The target is the POU-specific domain of human pituitary-specific positive transcription factor 1.

Target sequence: MDSPEIRELEKFANEFKVRRIKLGYTQTNVGEALAAVHGSEFSQTTICRFENLQLSFKNACKLKAILSKWLEEAE

Starting antibody Fv, with VH and VL each numbered sequentially: VH: QVQLVQSGAEVKKPGSSVKVSCKASGYTFTRYIIHWVRQAPGQGLEWIGVISAGLDLKAYNQKFKGRATITADKSTSTAYMELSSLRSEDTAVYYCARGGRVIPRPPGLMDVWGQGTLVTVSS VL: QIQLTQSPSSLSASVGDRVTITCSASSSVSYIYWYQQKPGKAPKAWIYKTSNLASGVPSRFSGSGSGTDYTLTISSLQPEDFATYYCQQSDGASYTFGGGTKVEIK

Here is the predicted structure of the unmutated complex.
């Protein structure tokens, strides 16, 4: 099903990847920063799956909110 | 200079709650993590949890899940730790401590410590 | 959960003695951090990333180790070194302290 929320998620995932790379951070850097303050479920693989739209919709939406704040702090 | 200043000592009855504050100054509050650590009289250090005010993320020692609540107020650069359902074994000095920068990832060092807050739980 | 076991739990030594404190992890860790705590005071960062001295720490202190076995060494014990020393590890959001080693000066 193609919904506005799914389109917004796809747009953010692409933008996050582009901005992460421009800031000079690896997927590992992001995953490890989140793991240090929220737990071992976060890893390079978690970020990779988010960027490739391979997470469930529910998990992707939760991670989108976290990664928005990560971009603000990384800037 | 980097400084963490905690709220004053408290005496509490069993079954009540306590909320300890930790005011940070001398650095950008949202860019560093804050730990909470306690020490019962004559005992070692026990980690309670950690917060990133910038990421709005926290983690807890499993022992304290369900009783401890760690929060932060970015506008006042203050972290808080609330412990509920207090028991006599919760009598301890409670410390806040600054960890590393949250990005790229925080190192494990707790480099600046608050002065400690004695919480006494007695009937 | 990685457990840290410090040995000995306490020791007494004379000024000038070489003192070694051990910290054993239940499984391999990347780094050990050390803290000094004097009675009635908050802990102080002492050694970071296993072997690096924190600012202001005298050069008679050193740290070493890898894998599961780590040490803090005082090459020539001074009266001001009376304190309890704690090791600590961090993997993910799992922050664990050792039980502490109390150093007493004879």
């Amino acid at each position: 099903m193609d919904s506005p929320e799914i389109r917004e998620l796809e747009k953010f995932a692409n933008e996050f990847k582009v901005r992460r790379i421009k800031l000079g951070y690896t997927q590992t850097n992001v995953g490890e920063a989140l793991a240090a303050v929220h737990g071992s479920e976060f890893s390079q693989t978690t970020i990779c799956r988010f960027e490739n739209l391979q997470l469930s919709f529910k998990n992707a939406c939760k991670l989108k909110a976290i990664l928005s704040k990560w971009l603000e702090e990384a800037e | 200079q980097v400084q963490l200043v905690q709220s004053g000592a408290e005496v509490k009855k069993p079954g009540s709650s306590v909320k300890v504050s930790c005011k940070a100054s001398g650095y950008t509050f949202t860019r560093y993590i804050i730990h909470w650590v306690r020490q019962a009289p004559g005992q070692g250090l026990e980690w309670i949890g950690v917060i990133s005010a910038g990421l709005d993320l926290k983690a807890y020692n499993q022992k304290f899940k369900g009783r401890a609540t760690i929060t932060a107020d970015k506008s006042t650069s203050t972290a808080y730790m609330e412990l509920s359902s207090l028991r006599s074994e919760d009598t301890a000095v409670y410390y806040c401590a600054r960890g590393g920068r949250v990005i790229p990832r925080p190192p494990g060092l707790m480099d600046v410590w608050g002065q400690g807050t004695l919480v006494t739980v007695s009937s | 959960q990685i457990q840290l076991t410090q040995s000995p739990s306490s020791l007494s030594a004379s000024v000038g003695d070489r003192v070694t404190i051990t910290c054993s992890a239940s499984s391999s860790v990347s780094y050990i951090y050390w803290y000094q705590q004097k009675p009635g005071k908050a802990p102080k960062a002492w050694i970071y990333k296993t072997s690096n001295l924190a600012s202001g720490v005298p050069s008679r202190f050193s740290g070493s180790g890898s894998g599961t076995d780590y040490t803090l060494t005082i090459s020539s014990l001074q009266p001001e070194d009376f304190a309890t020393y704690y090791c600590q590890q961090s993997d993910g959001a799992s922050y664990t302290f050792g039980g502490g080693t109390k150093v007493e000066i004879k």

Every structure and effect on binding below is a prediction model's presumably reasonable guess, not a measurement.

## Mutant 1

Q: VH Thr30 grazes target Glu73, VH Lys58 hydrogen-bonds through its backbone to target Val37 and His38, and VH Ile103 rests against target Tyr25, Trp70, Glu73 and Ala74. What follows from Thr30 to Ser, Lys58 to Thr and Ile103 to Val?

A: The swaps are predicted to strengthen binding, and this becomes the running best. Ser30 hydrogen-bonds to Glu73, while Thr58 and Val103 keep the old contacts. VH Val102 and Pro106 gain packing, and VH Asp56 loses some. The new bond may help, but no swap is tested alone.

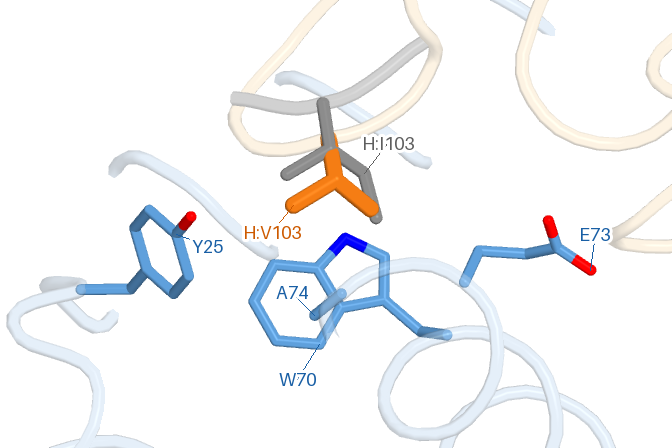
VH Ile103 to Val, with the old side chain gray, the new one orange, and target Tyr25, Trp70, Glu73 and Ala74 blue. Here and below, any dashes link polar atoms that lie close in one sampled model; some don't hold up in repeat predictions, and the text doesn't count them.

## Mutant 2

Q: VH Ala59, in CDR-H2, pairs backbones with target Val37 and touches target His38. What does Ala59 to Val do?

A: It is predicted to weaken binding greatly, and the antibody can no longer be placed reliably. A branched side chain probably does not fit where the backbones come so close.

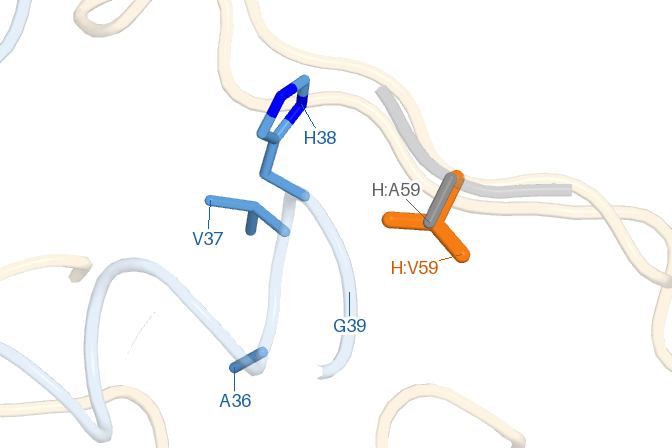
VH Ala59 to Val beside target Ala36, Val37, His38 and Gly39.

## Mutant 3

Q: VH Arg105 forms a salt bridge with target Glu32, VH Pro106 lies against target Ala33 and Ala36, and VH Ala59 meets target Val37 and His38. How do Ala59 to Trp, Arg105 to Asn and Pro106 to Met fare?

A: The mutant is far inferior by the score, with no trustworthy pose. Crowding at 59 would agree with the valine result, though removing the charge or the rigid proline may also matter.

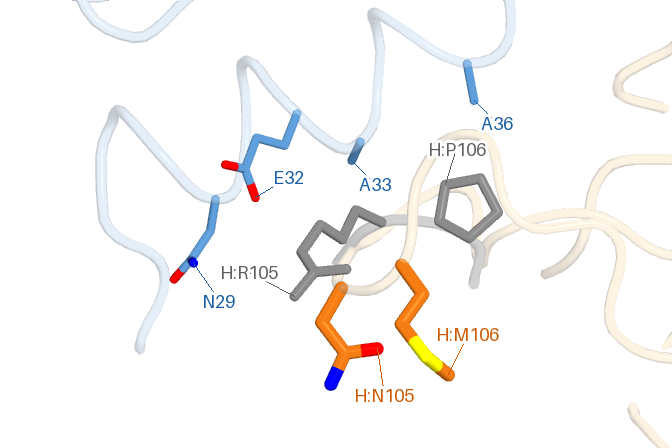
VH Arg105 to Asn and Pro106 to Met near target Asn29, Glu32, Ala33 and Ala36.

## Mutant 4

Q: VH Ser30 bonds to target Glu73, VH Thr58 bonds to target Val37 and His38, and VH Leu109, in CDR-H3, has no regular target partner. What about Ser30 to Thr, Thr58 to Lys and Leu109 to Phe?

A: Together they are predicted to impair binding severely. The modelled placement is uncertain, so contacts cannot explain the drop.

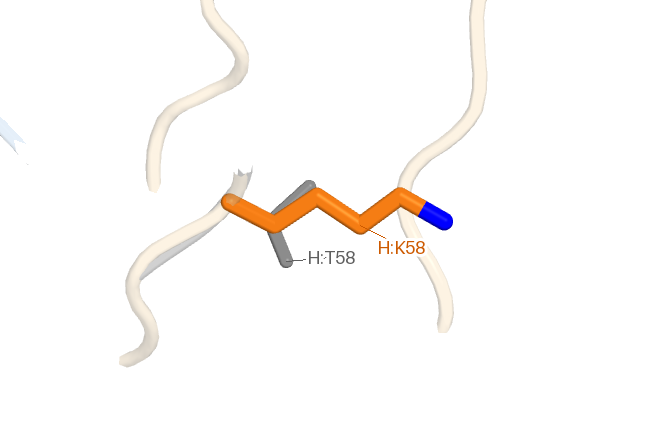
VH Thr58 to Lys, with the old binder overlaid on the new pose and no target residue close enough to draw.

## Mutant 5

Q: VH Arg31, in CDR-H1, bonds to the backbone of target Glu75. What if Arg31 to Lys accompanies the same two reversions, VH Ser30 to Thr and Thr58 to Lys?

A: Predicted binding is about unchanged, and the running best stays. Thr30 and Lys58 preserve the hydrogen bonds, while Lys31 engages target Glu73 with a salt bridge and a bond to its backbone. That pairing might offset a cost of the reversions.

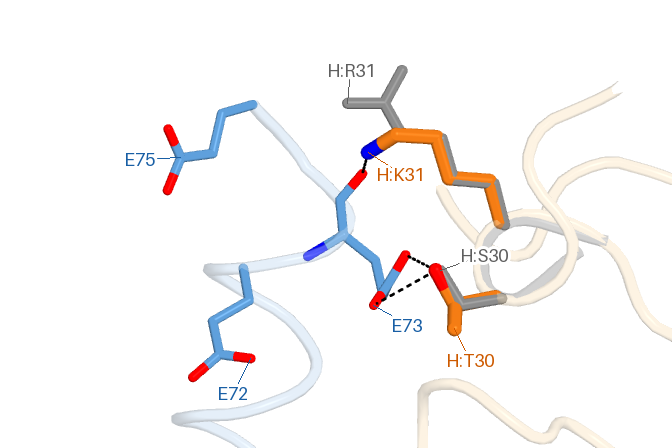
VH Arg31 to Lys and Ser30 to Thr beside target Glu72, Glu73 and Glu75.

## Mutant 6

Q: VH Gly54 skims target Lys69 and Glu73, VH Thr58 holds target Val37 and His38, and VH Val103 sits against target Tyr25 and Trp70. What comes of Gly54 to Ser, Thr58 to Lys and Val103 to Ile?

A: This mutant is predicted to bind far more weakly. Ser54 presses on Glu73 and Ile103 keeps its partners, but VH Ser30, Lys58 and Ala59 lose hydrogen bonds, and VH Asp56 loses a salt bridge to target Lys69. Since the starting design carries Lys58 and Ile103 with its backbone pairing intact, a side chain at 54 may be displacing CDR-H2.

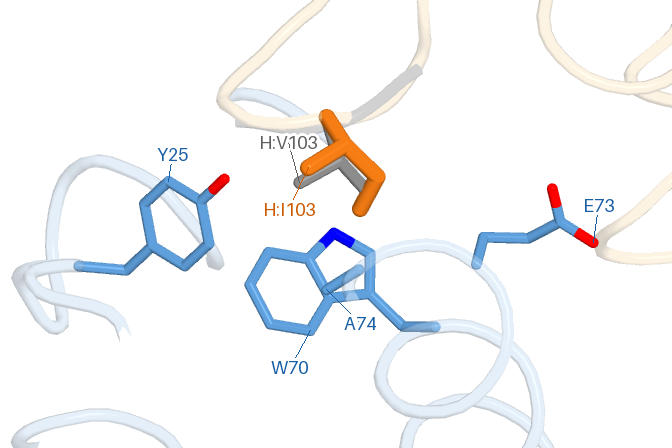
VH Val103 to Ile against target Tyr25, Trp70, Glu73 and Ala74.

## Mutant 7

Q: VH Arg31 reaches the backbone of target Glu75, while VH Pro107 and Leu109 make no lasting target contact. What is the effect of Arg31 to Lys, Pro107 to Asp and Leu109 to Phe?

A: The trio is predicted to improve binding and is carried into the running best. Lys31 bonds to the backbones of target Glu73 and Glu75 and forms a salt bridge with Glu73. Asp107 and Phe109 find no steady partner. Lysine plausibly suits this acidic helix end, although the other swaps may help by shaping CDR-H3.

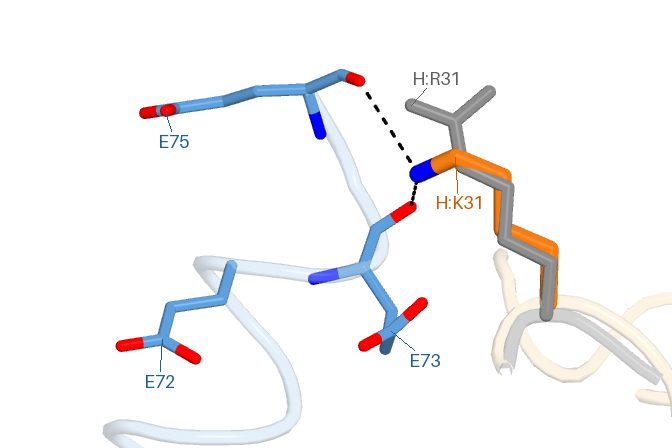
VH Arg31 to Lys near target Glu72, Glu73 and Glu75.

## Mutant 8

Q: VH Gly54 lies near target Glu73, VH Val103 contacts target Tyr25 and Trp70, and VH Arg105 pairs with target Glu32. How do Gly54 to Asn, Val103 to Met and Arg105 to Ile compare with the running best?

A: By the score, they are far inferior. Met103 keeps the packing, but Ile105 touches target Asn29 and Glu32 without a salt bridge. Asn54 bonds to Glu73, while VH Ser30 and Lys31 lose their bonds to it. Giving up two charge pairs is a likely cost.

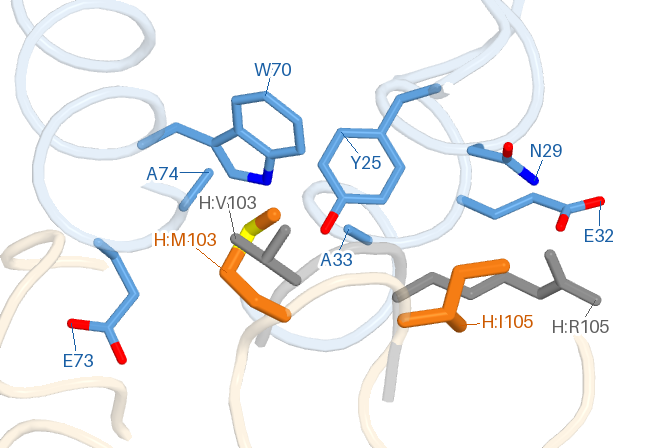
VH Val103 to Met and Arg105 to Ile among target Tyr25, Asn29, Glu32 and Trp70.

## Mutant 9

Q: VH Gly54 and Val103 both border target Glu73, and VH Pro106 covers target Ala33 and Ala36. What happens with Gly54 to Asn, Val103 to Tyr and Pro106 to Val?

A: They are predicted to weaken binding sharply, and no dependable complex emerges. Replacing glycine and proline could reshape both loops, and tyrosine may be too large, but these causes cannot be separated.

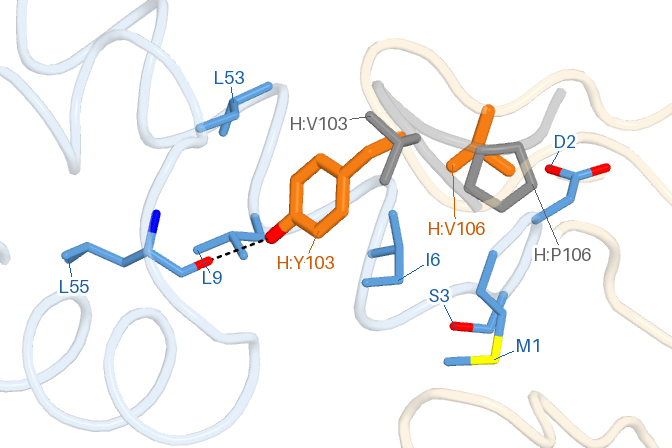
VH Val103 to Tyr and Pro106 to Val, with the old binder overlaid on the new pose, near target Met1, Ile6, Leu9, Leu53 and Leu55.

## Mutant 10

Q: VH Leu55, in CDR-H2, leans on target Lys69 and Trp70. What does Leu55 to Ile change?

A: The swap is predicted to impair binding. Ile55 keeps both partners and adds target Val37, so the contacts do not explain the loss. Branching nearer the backbone may suit this loop less well.

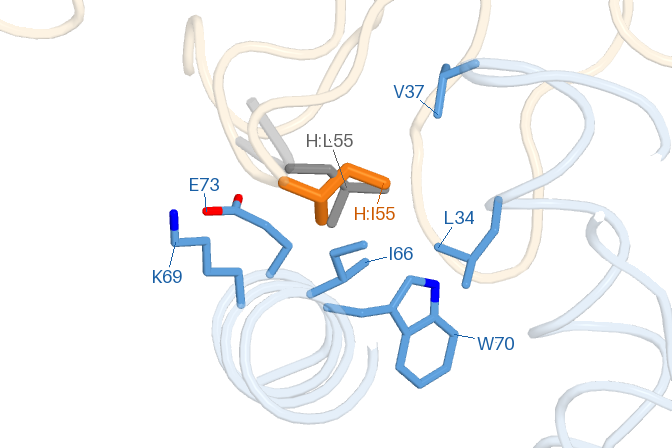
VH Leu55 to Ile beside target Val37, Lys69 and Trp70.

## Mutant 11

Q: VH Val103 occupies the largely nonpolar patch of target Tyr25, Trp70, Glu73 and Ala74. How does Val103 to Leu fare?

A: It is about level by the score and is not kept. Leu103 touches the same residues, while gains and losses appear elsewhere. The patch seems to tolerate a slightly larger aliphatic group.

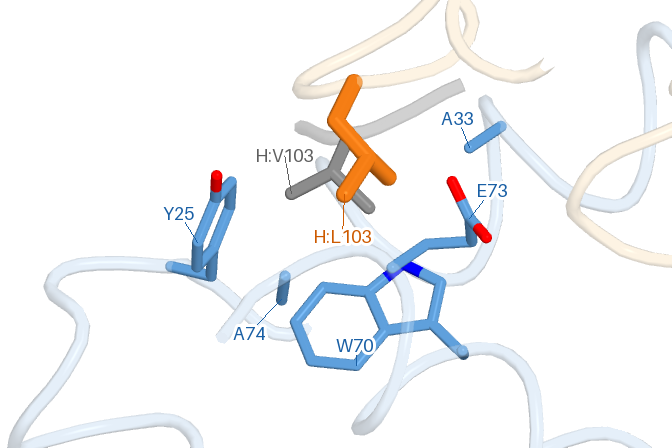
VH Val103 to Leu against target Tyr25, Trp70, Glu73 and Ala74.

## Mutant 12

Q: VH Leu57 nestles among target Val37, His38 and Ile66, VH Val103 meets target Tyr25 and Trp70, and VL Tyr95 bonds to the backbone of target Ala36. What results from Leu57 to Trp, Val103 to Phe and Tyr95 to Val?

A: The antibody is predicted to bind much more weakly, and its position becomes uncertain. The aromatic rings may overfill their sites, and valine lacks tyrosine's hydrogen-bonding hydroxyl. Any of the three could be responsible.

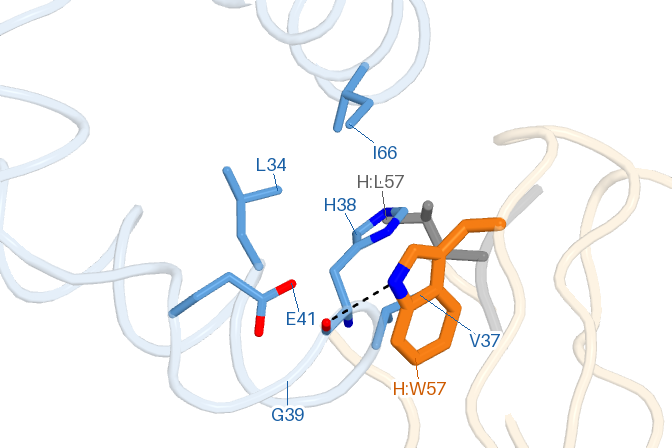
VH Leu57 to Trp near target Leu34, Val37, His38 and Ile66.

## Mutant 13

Q: VH Ser30 bonds to target Glu73, VH Thr58 bonds to target Val37 and His38, and VH Val102 brushes target Ala33 and Trp70. What about Ser30 to His, Thr58 to Asn and Val102 to Met?

A: Predicted binding hardly moves, so the running best stands. His30 and Asn58 retain the hydrogen bonds, and Met102 settles against Ala33 and Val37. VH Lys31 loses its salt bridge, which perhaps cancels the added packing.

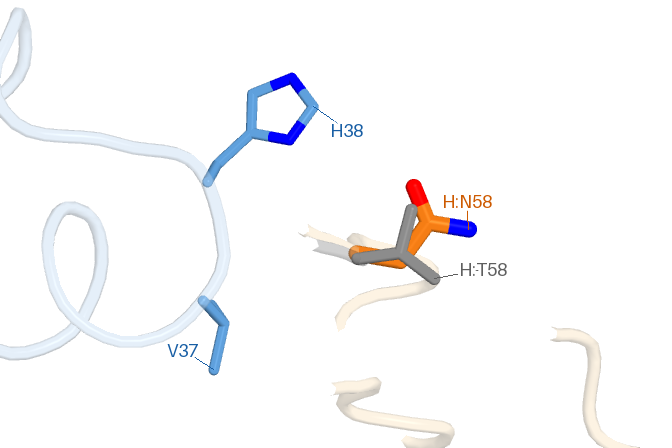
VH Thr58 to Asn beside target Val37 and His38.

## Mutant 14

Q: VL Ala93, in CDR-L3, lightly contacts target Ala35 and Gly39. What does Ala93 to Gln do?

A: The result is inferior by the score. Gln93 lies against target Ala35, Gly39 and Ser40, but VL Tyr95 loses its bond to target Ala36. The longer side chain may nudge the loop out of hydrogen-bonding position.

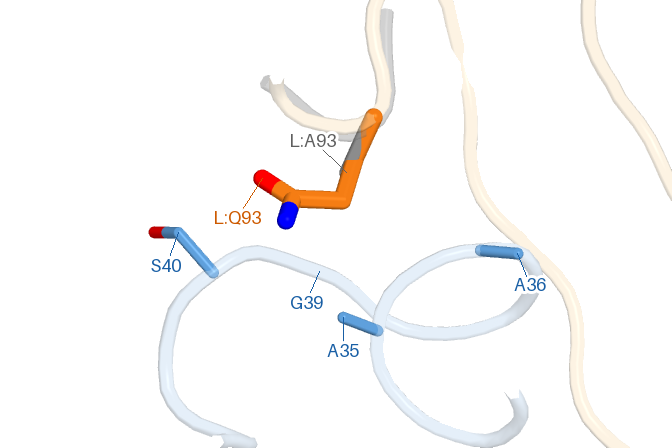
VL Ala93 to Gln near target Ala35, Ala36, Gly39 and Ser40.

## Mutant 15

Q: VH Lys31 forms a salt bridge with target Glu73 and bonds to the backbone there and at target Glu75. What follows from Lys31 to Leu?

A: This single swap is predicted to weaken binding greatly. Leu31 merely rests on Glu73, and farther away VH Ile33 and Thr58 lose contacts with target Val37. A positive, hydrogen-bonding side chain here appears to steady the wider interface.

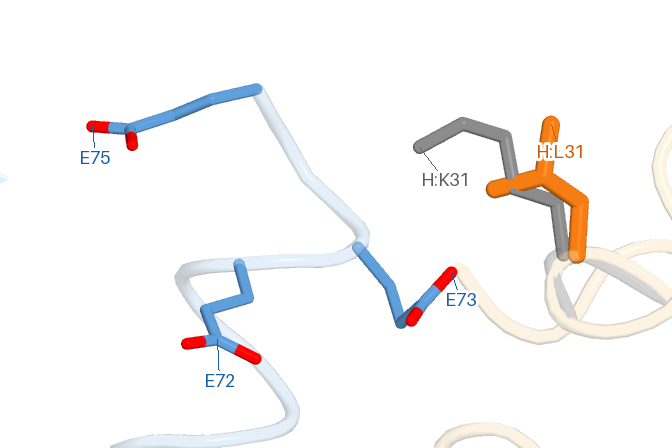
VH Lys31 to Leu beside target Glu72, Glu73 and Glu75.

## Mutant 16

Q: VH Ser30 bonds to target Glu73, VH Thr58 pairs with target Val37, and VH Val102 just reaches target Ala33 and Trp70. How do Ser30 to Thr, Thr58 to Lys and Val102 to Pro turn out?

A: They are predicted to impair binding heavily. Lys58 keeps its backbone bonds and Pro102 stays peripheral, but Thr30 disengages. VH Lys31 and Ala59 each lose a hydrogen bond, and VH Val103 leaves target Tyr25. Proline may distort CDR-H3, though the reversions could contribute.

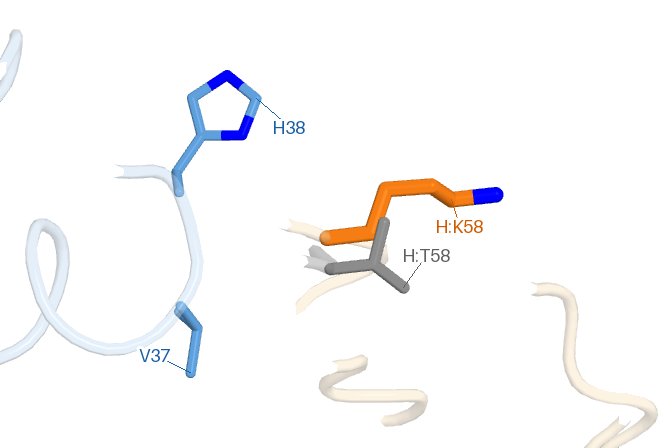
VH Thr58 to Lys beside target Val37 and His38.

## Mutant 17

Q: VH Val103 contacts target Tyr25, Trp70, Glu73 and Ala74. What does Val103 to Ile do on its own?

A: Predicted binding is essentially the same, and valine stays. Ile103 keeps those partners. This suggests that the swap at 103 accounts for neither the gain in mutant 1 nor the loss in mutant 6.

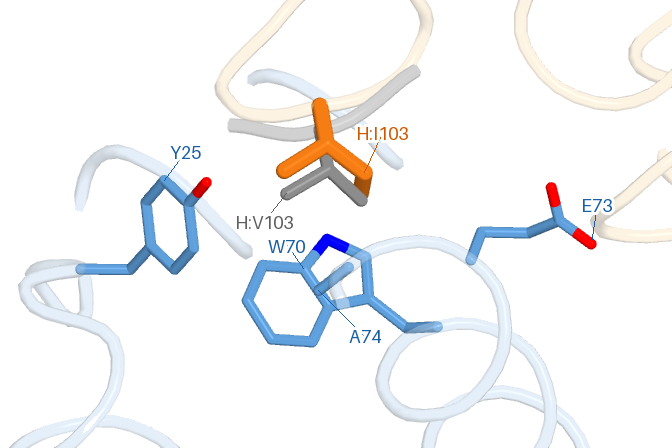
VH Val103 to Ile among target Tyr25, Trp70, Glu73 and Ala74.

## Mutant 18

Q: VL Asp91, in CDR-L3, has no consistent contact with the target. What is the effect of Asp91 to Ser?

A: The mutant is predicted to bind more tightly and becomes the running best. Ser91 has no steady contact either, but VL Ala93 regains a backbone bond with target Ala35. The benefit is probably indirect, through loop shape or charge, since that bond also appears in mutants 11 and 17 without a gain.

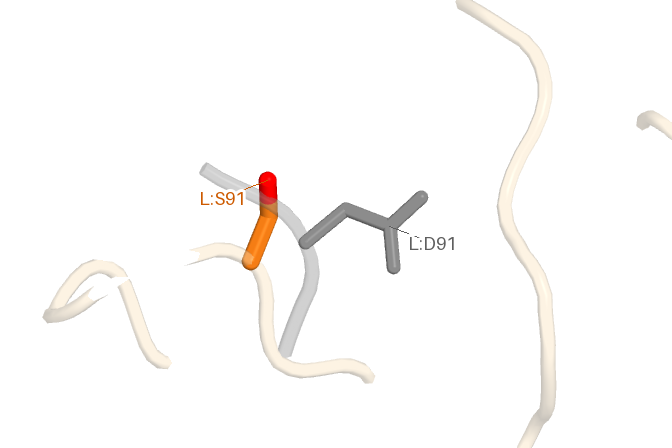
VL Asp91 to Ser, with no target residue close enough to draw.

## Mutant 19

Q: VH Ser52 touches target Val37, VH Leu57 fits against target Val37, His38 and Ile66, and VL Gly92 grazes target Ala35 and Ala36. What comes of Ser52 to Leu, Leu57 to Thr and Gly92 to Trp?

A: The combination is far inferior by the score and yields no reliable pose. Added bulk at 52 and 92 may cause clashes, while threonine offers less nonpolar surface than leucine.

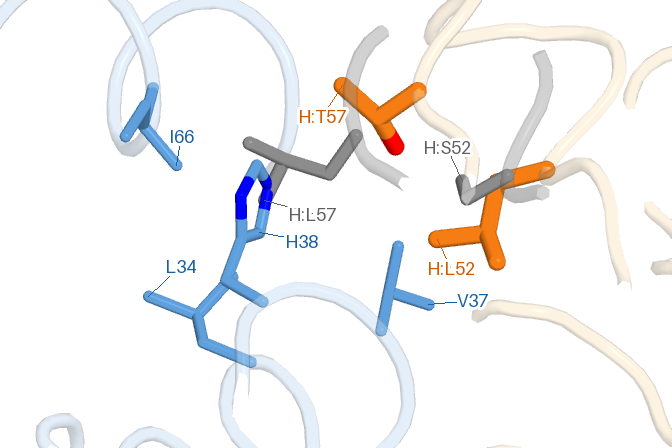
VH Leu57 to Thr and Ser52 to Leu near target Leu34, Val37, His38 and Ile66.

## What the target wants

The overall best is mutant 18, predicted to bind far more tightly than the start and modelled with confidence. It carries VH Thr30 to Ser, Arg31 to Lys, Lys58 to Thr, Ile103 to Val, Pro107 to Asp and Leu109 to Phe, plus VL Asp91 to Ser.

Final sequence: VH: QVQLVQSGAEVKKPGSSVKVSCKASGYTFSKYIIHWVRQAPGQGLEWIGVISAGLDLTAYNQKFKGRATITADKSTSTAYMELSSLRSEDTAVYYCARGGRVVPRPDGFMDVWGQGTLVTVSS VL: QIQLTQSPSSLSASVGDRVTITCSASSSVSYIYWYQQKPGKAPKAWIYKTSNLASGVPSRFSGSGSGTDYTLTISSLQPEDFATYYCQQSSGASYTFGGGTKVEIK

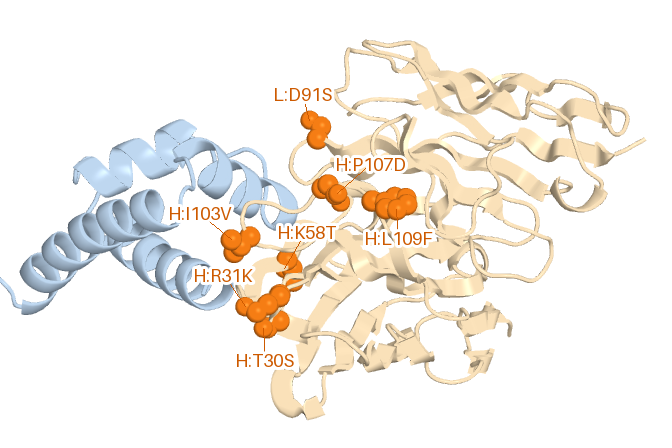
The final complex, with the target pale blue, the binder pale orange and side chains that differ from the start as orange spheres.

The predictions favor nonpolar packing bordered by complementary charges. VH Ile33, Ser52 and Leu57 surround target Val37, and leucine is preferred to isoleucine at VH 55. The patch around target Tyr25 and Trp70 accepts valine, leucine or isoleucine about equally at VH 103, while VH Pro104 and Pro106 lie along the neighboring helix. VH Lys31, Asp56 and Arg105 pair with target Glu73, Lys69 and Glu32 respectively, with the clearest evidence for Lys31. VH Ser30 adds a hydrogen bond to target Glu73.

They also favor a close approach to the target's backbone. VH 58 bonds through its own main chain and accepts several side chains, whereas VH 59 and VL 93 do best as alanine. VL Tyr95 supplies a bond to target Ala36, and serine is preferred to aspartate at VL 91.

The predictions argue against a nonpolar residue at VH 31 and against extra bulk at VH 59 or VL 93. Less firmly, because the swaps come in groups, they discourage replacing VH Gly54, Leu57, Arg105 or Pro106, or placing an aromatic ring at VH 103.